Designing a small helical binder for a heme-binding protein

The site on this heme-binding protein from Methanomassiliicoccales posed a problem of mixed chemistry. Phenylalanine, methionine and valine side chains lay between aspartates and arginines, so a binder had to cover nonpolar surface while accommodating charges of both signs. The structures and binding effects described here were all computed, and would need experiments to confirm them.

Target sequence: MKHLGDAELRRYDDLVLATVYDMDDDEAFSLLFQYMNGNNDQESKLPMTAPVVSRSGEPADPDPEGMMAFMLPSDVKFAEAPKPLDPRAVLELKEGGLFAVMRLSGRAGRVDVQGRTEDLKAELKEADYVMDGRPFLMRYSSPFTSGFMRHNEVAVRVVPGPEKRE

Starting binder, 66 residues: PPPLTPEQQIVLMMLYYLAYKKIKNPERRERVVKKLESYIENPEELENPEEVVEEFKEEIKEDEEE

Predicted starting complex, target first:
């Protein structure tokens, strides 16, 4: 594990996601929850795991396309994953690779996420890494016995910048 | 009481987030949040998270109609 200031570099494997785009968060959560609980072509219940992946779709955002996604279990291959019955949900293979990740405390509201995302971009530029895709938020299930949803991270896939490749 | 399952933790985490984002009436929001907190201390009452998610959807609908 390497650090770039407040960011960490992590390697992730390919992941199978069930994703919805441009939908209000309550509708997105309900649709994805139902998919994991049998609203699919196999009528199968899939174990849910943290984190829940999302990206803001607010009109004021520089990139207004929002999304929410659930990770399928690591033992489910993309070709074998149950297909959503609701056409607004899609199965996607998210490419693994090198990711830069930065922790975000609190409830991860829109302004906080935007600010932390700008911090991440600034640190990548300083360390000569280039974003390979759009930033996203990961919400981890906090233990409710501690009483708070306090583990969130902003992340983006990266590649080394031109000077590191020299 | 037995510990919350990963599914229960994710459901409660997301419904907490959604309650503060989507429920505008403060009294309704407080009732919903207190109910979610009770599941932390009584996980056996959250045996069917699907029912809890459906009840939450009804709370949003009722809040929008007010």
């Amino acid at each position: 594990m390497k650090h770039l200031g407040d960011a960490e570099l992590r390697r992730y494997d390919d992941l199978v996601l069930a994703t919805v785009y441009d939908m209000d968060d309550d509708e997105a959560f309900s649709l994805l929850f139902q998919y994991m609980n049998g609203n699919n072509d196999q009528e199968s219940k899939l174990p849910m795991t943290a984190p829940v992946v999302s990206r803001s779709g607010e009109p004021a955002d520089p990139d207004p396309e929002g999304m929410m996604a659930f990770m399928l279990p690591s033992d489910v291959k993309f070709a074998e994953a149950p297909k959503p019955l609701d056409p607004r949900a899609v199965l996607e293979l998210k490419e693994g690779g090198l990711f830069a990740v930065m922790r975000l405390s609190g409830r991860a509201g829109r302004v906080d996420v935007q600010g932390r995302t700008e911090d991440l971009k600034a640190e990548l530029k300083e360390a000569d890494y280039v974003m390979d895709g759009r930033p996203f938020l990961m919400r981890y299930s906090s233990p409710f016995t501690s009483g708070f949803m306090r583990h969130n991270e902003v992340a983006v896939r990266v590649v080394p910048g031109p000077e590191k490749r020299e | 009481p037995p510990p919350l399952t990963p599914e229960q933790q994710i459901v409660l985490m997301m419904l907490y987030y959604l309650a503060y984002k989507k429920i505008k009436n403060p009294e309704r929001r407080e009732r919903v949040v207190k109910k979610l907190e009770s599941y932390i201390e009584n996980p056996e009452e959250l045996e069917n998270p699907e029912e809890v998610v459906e009840e939450f959807k009804e709370e949003i609908k009722e809040d929008e109609e007010e």

The binder's first helix made most of the contacts, laying I10, V11, M14, L15 and L18 against the target's nonpolar side chains, while its fourth helix ran alongside the target helix bearing F29 and F33. Each variant was compared with the parent sequence, meaning the best design up to that point.

Substituting E7R and L12F together in the first helix sharply weakened predicted affinity. The binder's E7 had touched target F33 and M48, hydrogen-bonded to N37 and formed a salt bridge with K45, whereas L12 had no stable contact. The variant could not be placed reliably on the target, so neither bulkier side chain could be singled out, and both were dropped.

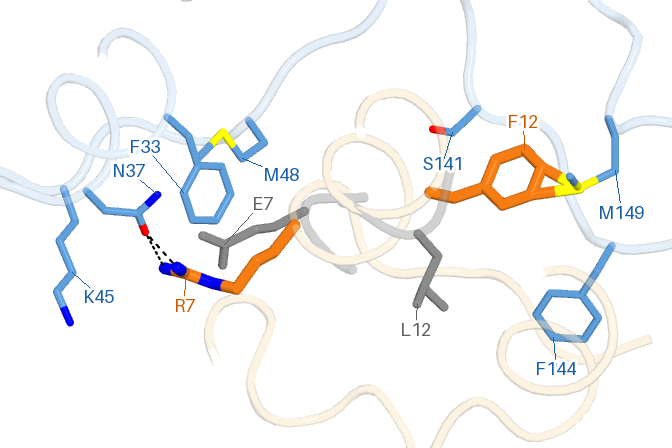
E7R and L12F near target F33, N37, K45 and M48, with old side chains in gray, new ones in orange and target residues in blue. These views use one predicted model apiece and draw its polar contacts as dashes; the text goes by what most predictions agree on, which may be fewer bonds.

For the E7K variant, modelled binding improved. Lysine gave up the salt bridge to target K45 and the contact with M48, but kept F33 and N37, and the binder's Y16 came to rest on target R107. The salt bridge was evidently dispensable, and a flexible chain with a polar tip may suit a spot between an aromatic ring and an amide. E7K entered the parent sequence.

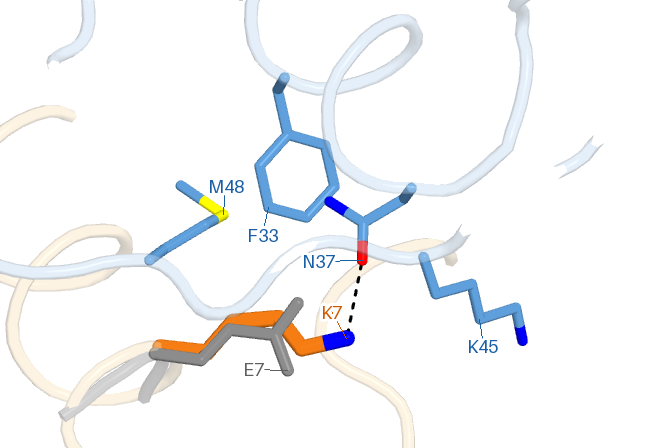
E7K with target F33, N37, K45 and M48.

Under I10V, the computed affinity hardly moved. Valine, one carbon smaller, reached the same target loop residues, M48 and T49. Elsewhere, the binder's L12 and I40 picked up target P143, while Y16 lost R107 and E54 lost its hydrogen bond to target Q34. The parent sequence kept isoleucine.

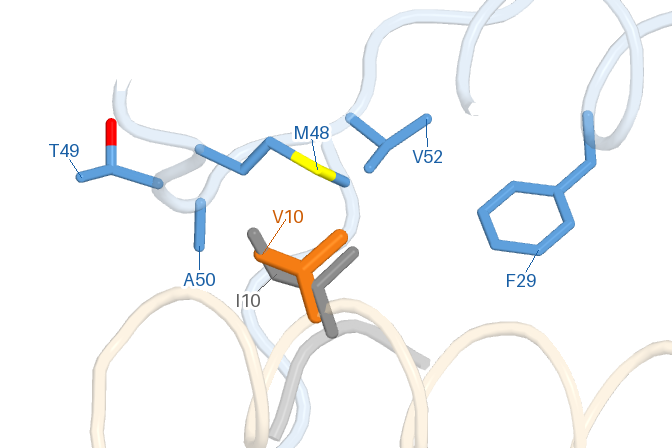
I10V with target M48, T49, A50 and V52.

With P3L and L15Q installed, the binder was predicted to be much inferior. P3, in the opening loop, had made no lasting contact, but L15 in the first helix had rested on target F29. No dependable bound structure emerged. Putting a polar amide against that ring was the likelier cause, though it was not tested alone, and neither substitution was kept.

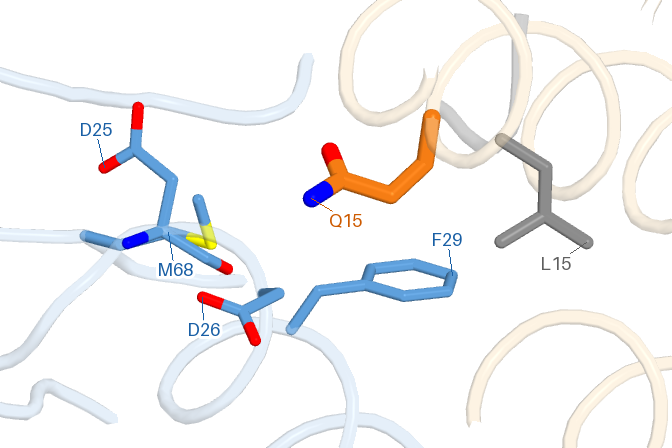
L15Q near target F29 and M68, with the variant overlaid on the earlier design's pose.

The combination of Y16F, Y17D and E64R greatly reduced expected affinity and was discarded. In the first helix, Y16 had touched target R107, and Y17 had both lain against and hydrogen-bonded to target D25 and R139. E64, near the binder's end, had no regular partner. An aspartate at 17 would lack the ring and could repel D25, but with three substitutions and no trustworthy pose, that remained an inference.

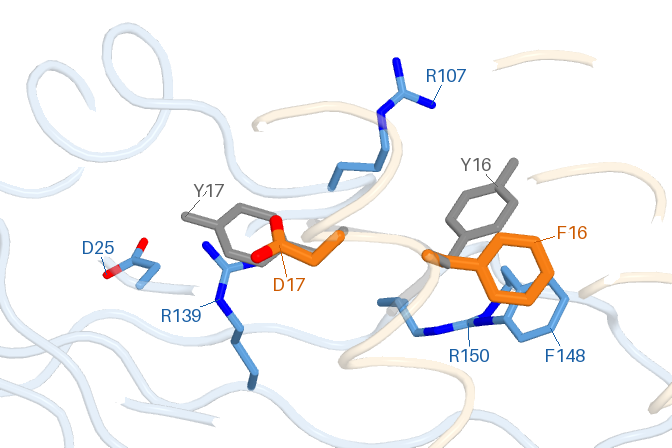
Y17D and Y16F near target D25, R107 and R139, with the variant superposed on the earlier design's pose.

For the variant carrying P3V, L12A and Y16F, predicted binding deteriorated severely, and the parent sequence stood. Of the three binder residues, only Y16 had held a steady contact, with target R107. The variant had no well-defined placement, and the contacts did not reveal why.

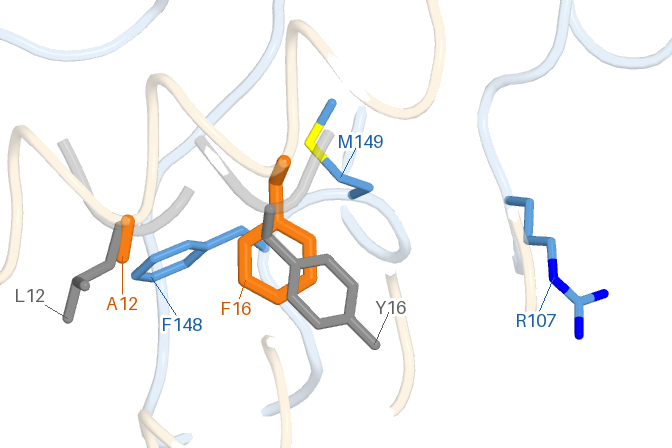
Y16F and L12A with target R107, F148 and M149.

Under Y20E, E50S and K57M, modelled affinity moved upward. In the first helix, Y20 had merely leaned on target R107, whereas glutamate formed salt bridges with both R107 and R150. In the fourth helix, serine at 50 only grazed target F33, which glutamate had packed against. Methionine at 57 traded lysine's hydrogen bond to target S30 for packing against D26 and S30.

There were apparent costs too: the binder's K22 lost its salt bridge to target D24, K7 and Y16 lost packing, and E64 came near the like-charged target D26. Pairing an acid with two arginines was a plausible source of the gain, but the three substitutions shared the credit and all were carried forward.

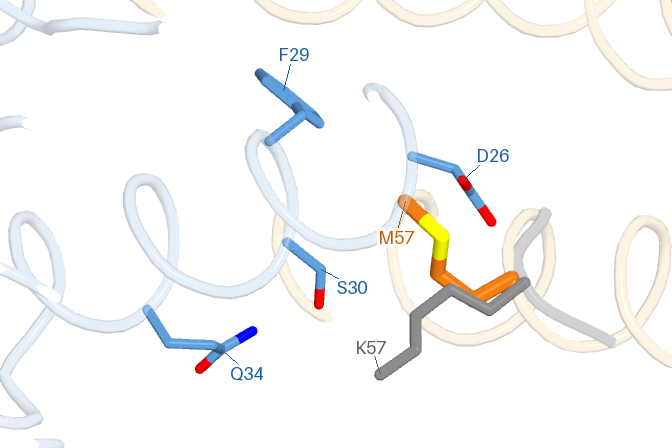
K57M with target D26, F29, S30 and Q34.

With E20N and S50Y installed, the computed result was an inferior binder. The neutral, shorter asparagine lost both salt bridges and scarcely reached target R107, while tyrosine at 50 made fuller contact with target F33. The lost charge pairing probably outweighed the added packing, although the two were not separated. Neither was retained.

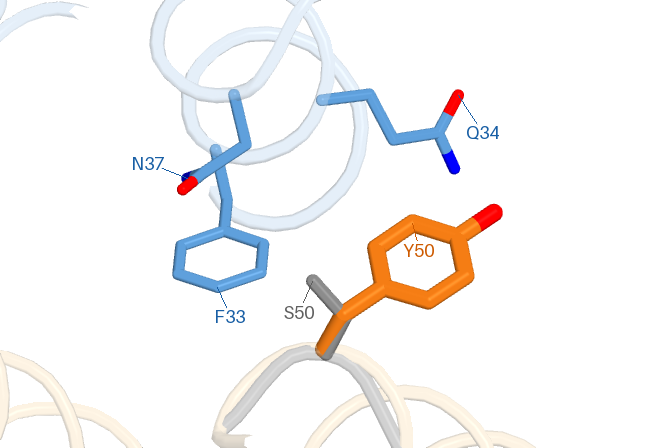
S50Y with target F33, Q34 and N37.

The single substitution M13Q weakened predicted affinity. From the first helix, methionine had stretched across target V52, R139, Y140 and S141. Glutamine held only R139, and the return of the binder's K7 to target F33 did not compensate. Since the two side chains are similar in length, methionine's nonpolar character was probably what suited this patch, and it stayed.

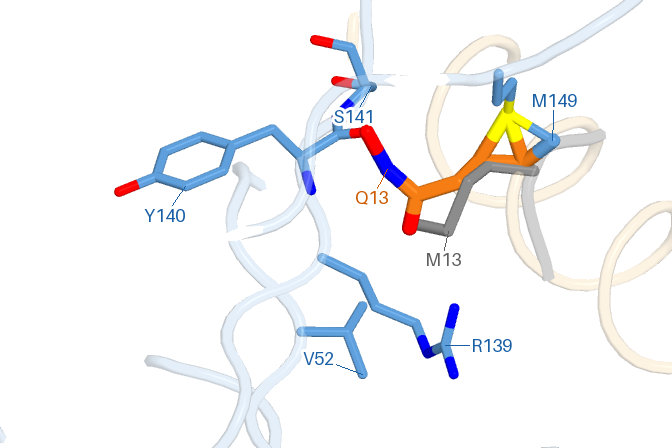
M13Q with target V52, R139, Y140 and S141.

For the L4Q, E20G and E41D variant, expected binding fell steeply. L4 in the opening loop and E41 in the second helix had no persistent target contacts in the parent sequence, while E20 bridged target R107 and R150. Glycine would remove that pairing and might loosen the helix, making it the natural suspect, but no reliable complex was available to check this. All three were left behind.

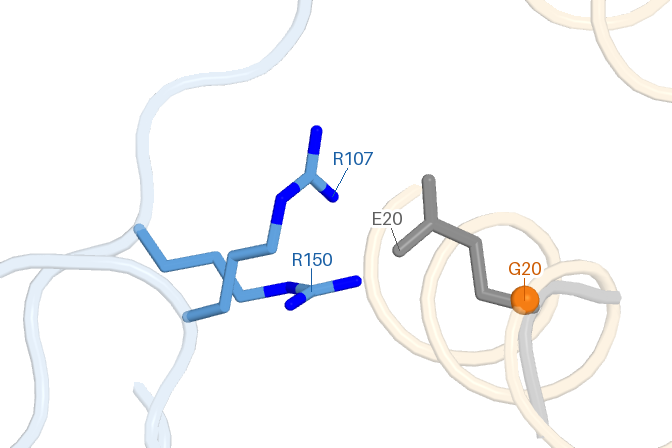
E20G beside target R107 and R150, with the variant overlaid on the earlier design's pose.

Under Y16R and E41L, computed affinity dropped a long way, and the pair was rejected. In this parent sequence, Y16 hydrogen-bonded to target R107 and touched F148 and R150. Arginine held no steady contact, nor did position 41 before or after. The binder shifted on the target, and its M13 lost target Y140. Repulsion between the new arginine and the target's two was one possible explanation.

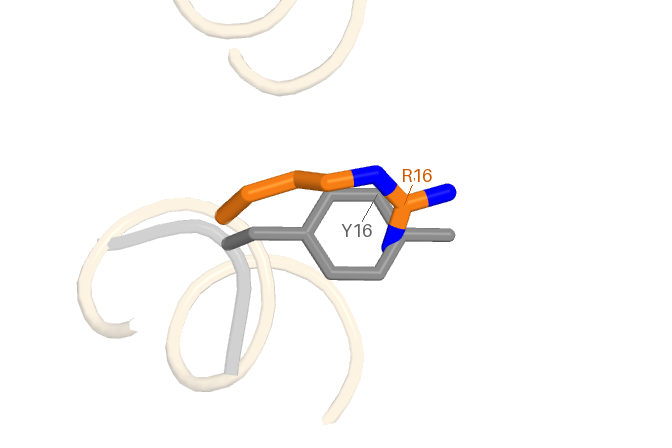
Y16R with the old binder laid onto the new pose, where no target residue is close enough to be drawn.

With I10V and Y16F installed, the binder was predicted to be superior. Valine kept target M48 and T49 but let go of A50, and phenylalanine retained none of the tyrosine's contacts. The gains lay elsewhere: the binder's K7 formed a backbone-to-backbone hydrogen bond with target M48, P49 met target F33, and M57 reached target F29.

The smaller valine may have let the helix settle against the target loop. However, I10V alone had been neutral in an earlier parent sequence, and Y16F had appeared in two poor variants, so the benefit seemed to depend on context. Both joined the parent sequence.

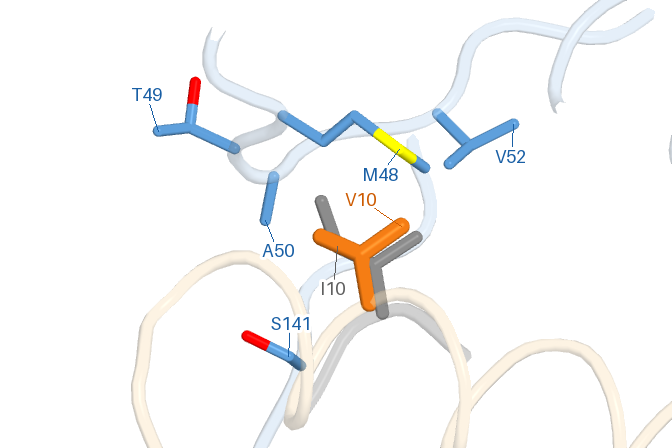
I10V with target M48, T49, A50 and S141.

On its own, Y17R markedly weakened modelled affinity and was not adopted. Tyrosine had hydrogen-bonded to target D25 and lain against both D25 and R139. Arginine might in principle have paired with D25, but it also brought positive charge next to R139, and no convincing pose resulted. A neutral aromatic side chain appeared better suited to sitting between opposite charges.

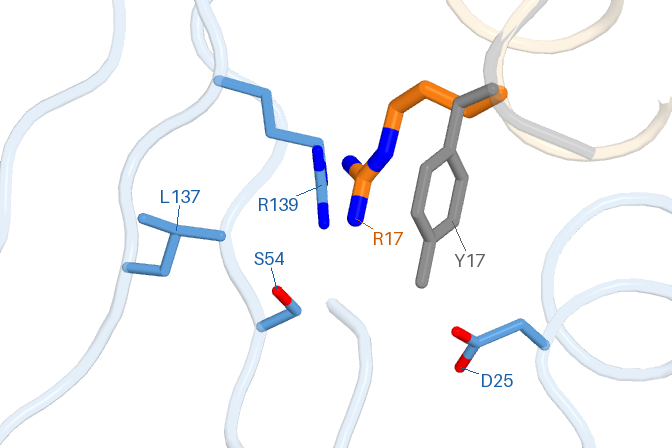
Y17R near target D25 and R139, with the variant superposed on the earlier design's pose.

For the K21E variant, predicted binding persisted essentially unchanged. Lysine, toward the end of the first helix, had formed a salt bridge with target D25, and glutamate found no stable partner. That even a charge reversal was tolerated suggested the bridge contributed little, perhaps because water competed for it. The parent sequence retained lysine.

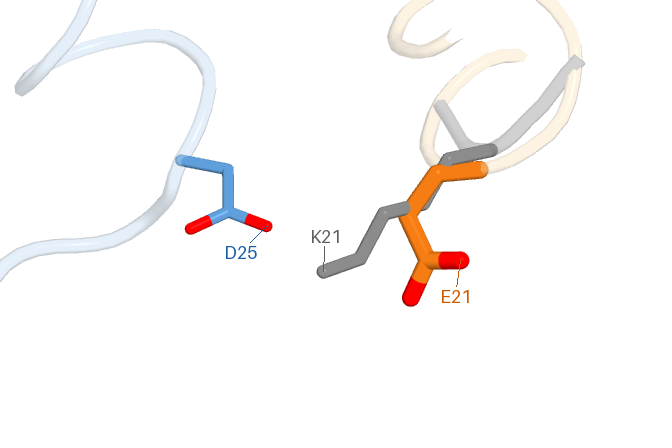
K21E with target D25.

Under V10I and Y17D, expected affinity moved downward. Isoleucine added contacts with target A50 and V52, but the backbone hydrogen bond from the binder's K7 to target M48 disappeared. Aspartate gained a salt bridge to target R139 while losing tyrosine's packing and its hydrogen bond to D25. The result fitted a preference for tyrosine at 17, though the isoleucine may have contributed, and both were set aside.

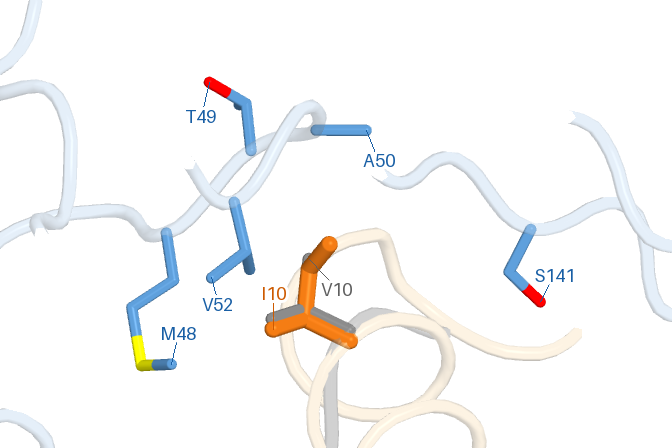
V10I with target M48, T49, A50 and V52.

With M14F, V53L and M57H installed, the modelled binder was far inferior. Methionine at 14 had fitted among target F29, V52 and M68, and phenylalanine exchanged V52 for D25. In the fourth helix, leucine at 53 kept valine's contacts with target F29 and F33, but histidine at 57 lost F29 and S30 and only brushed D26. The binder's V10 gained target F29 and K7 regained F33, yet L15 and L18 both lost F29 and the backbone bond to M48 broke. Added bulk may have disturbed the fit around F29, although no one substitution was isolated. None was kept.

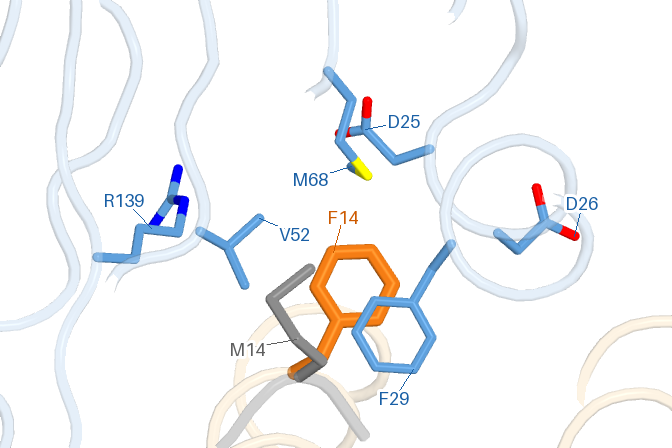
M14F with target D25, F29, V52 and M68.

The best design overall was therefore the parent sequence carrying E7K, I10V, Y16F, Y20E, E50S and K57M. It was predicted to bind far better than the starting design, through a confidently modelled interface.

Final sequence: PPPLTPKQQVVLMMLFYLAEKKIKNPERRERVVKKLESYIENPEELENPSEVVEEFMEEIKEDEEE

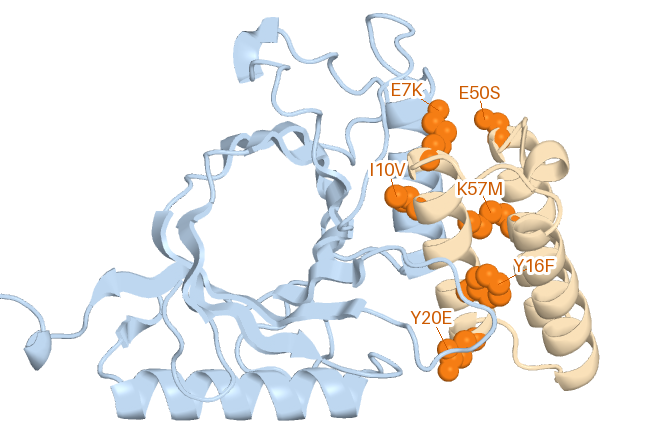
The final complex, with the target in pale blue, the binder in pale orange and side chains that differ from the start as orange spheres.

For this target, the predictions favored a close nonpolar fit over F29, F33, V52 and M68, supplied by binder V11, M13, M14, L15, L18, V53 and M57. Single substitutions gave the clearest support to methionine at 13, tyrosine at 17 between target D25 and R139, and lysine at 7 beside target N37. Combined substitutions pointed, less firmly, to glutamate at 20 facing target R107 and R150, and to valine at 10 together with phenylalanine at 16.

The predictions argued against glutamine at 13 and arginine at 17. With less certainty, they also disfavored aspartate at 17, a polar residue at 15, arginine at 16, removal of the acid at 20 and extra bulk around target F29. Salt bridges to target K45 and D25 appeared expendable, so the computed results gave little reason to preserve them at the expense of packing.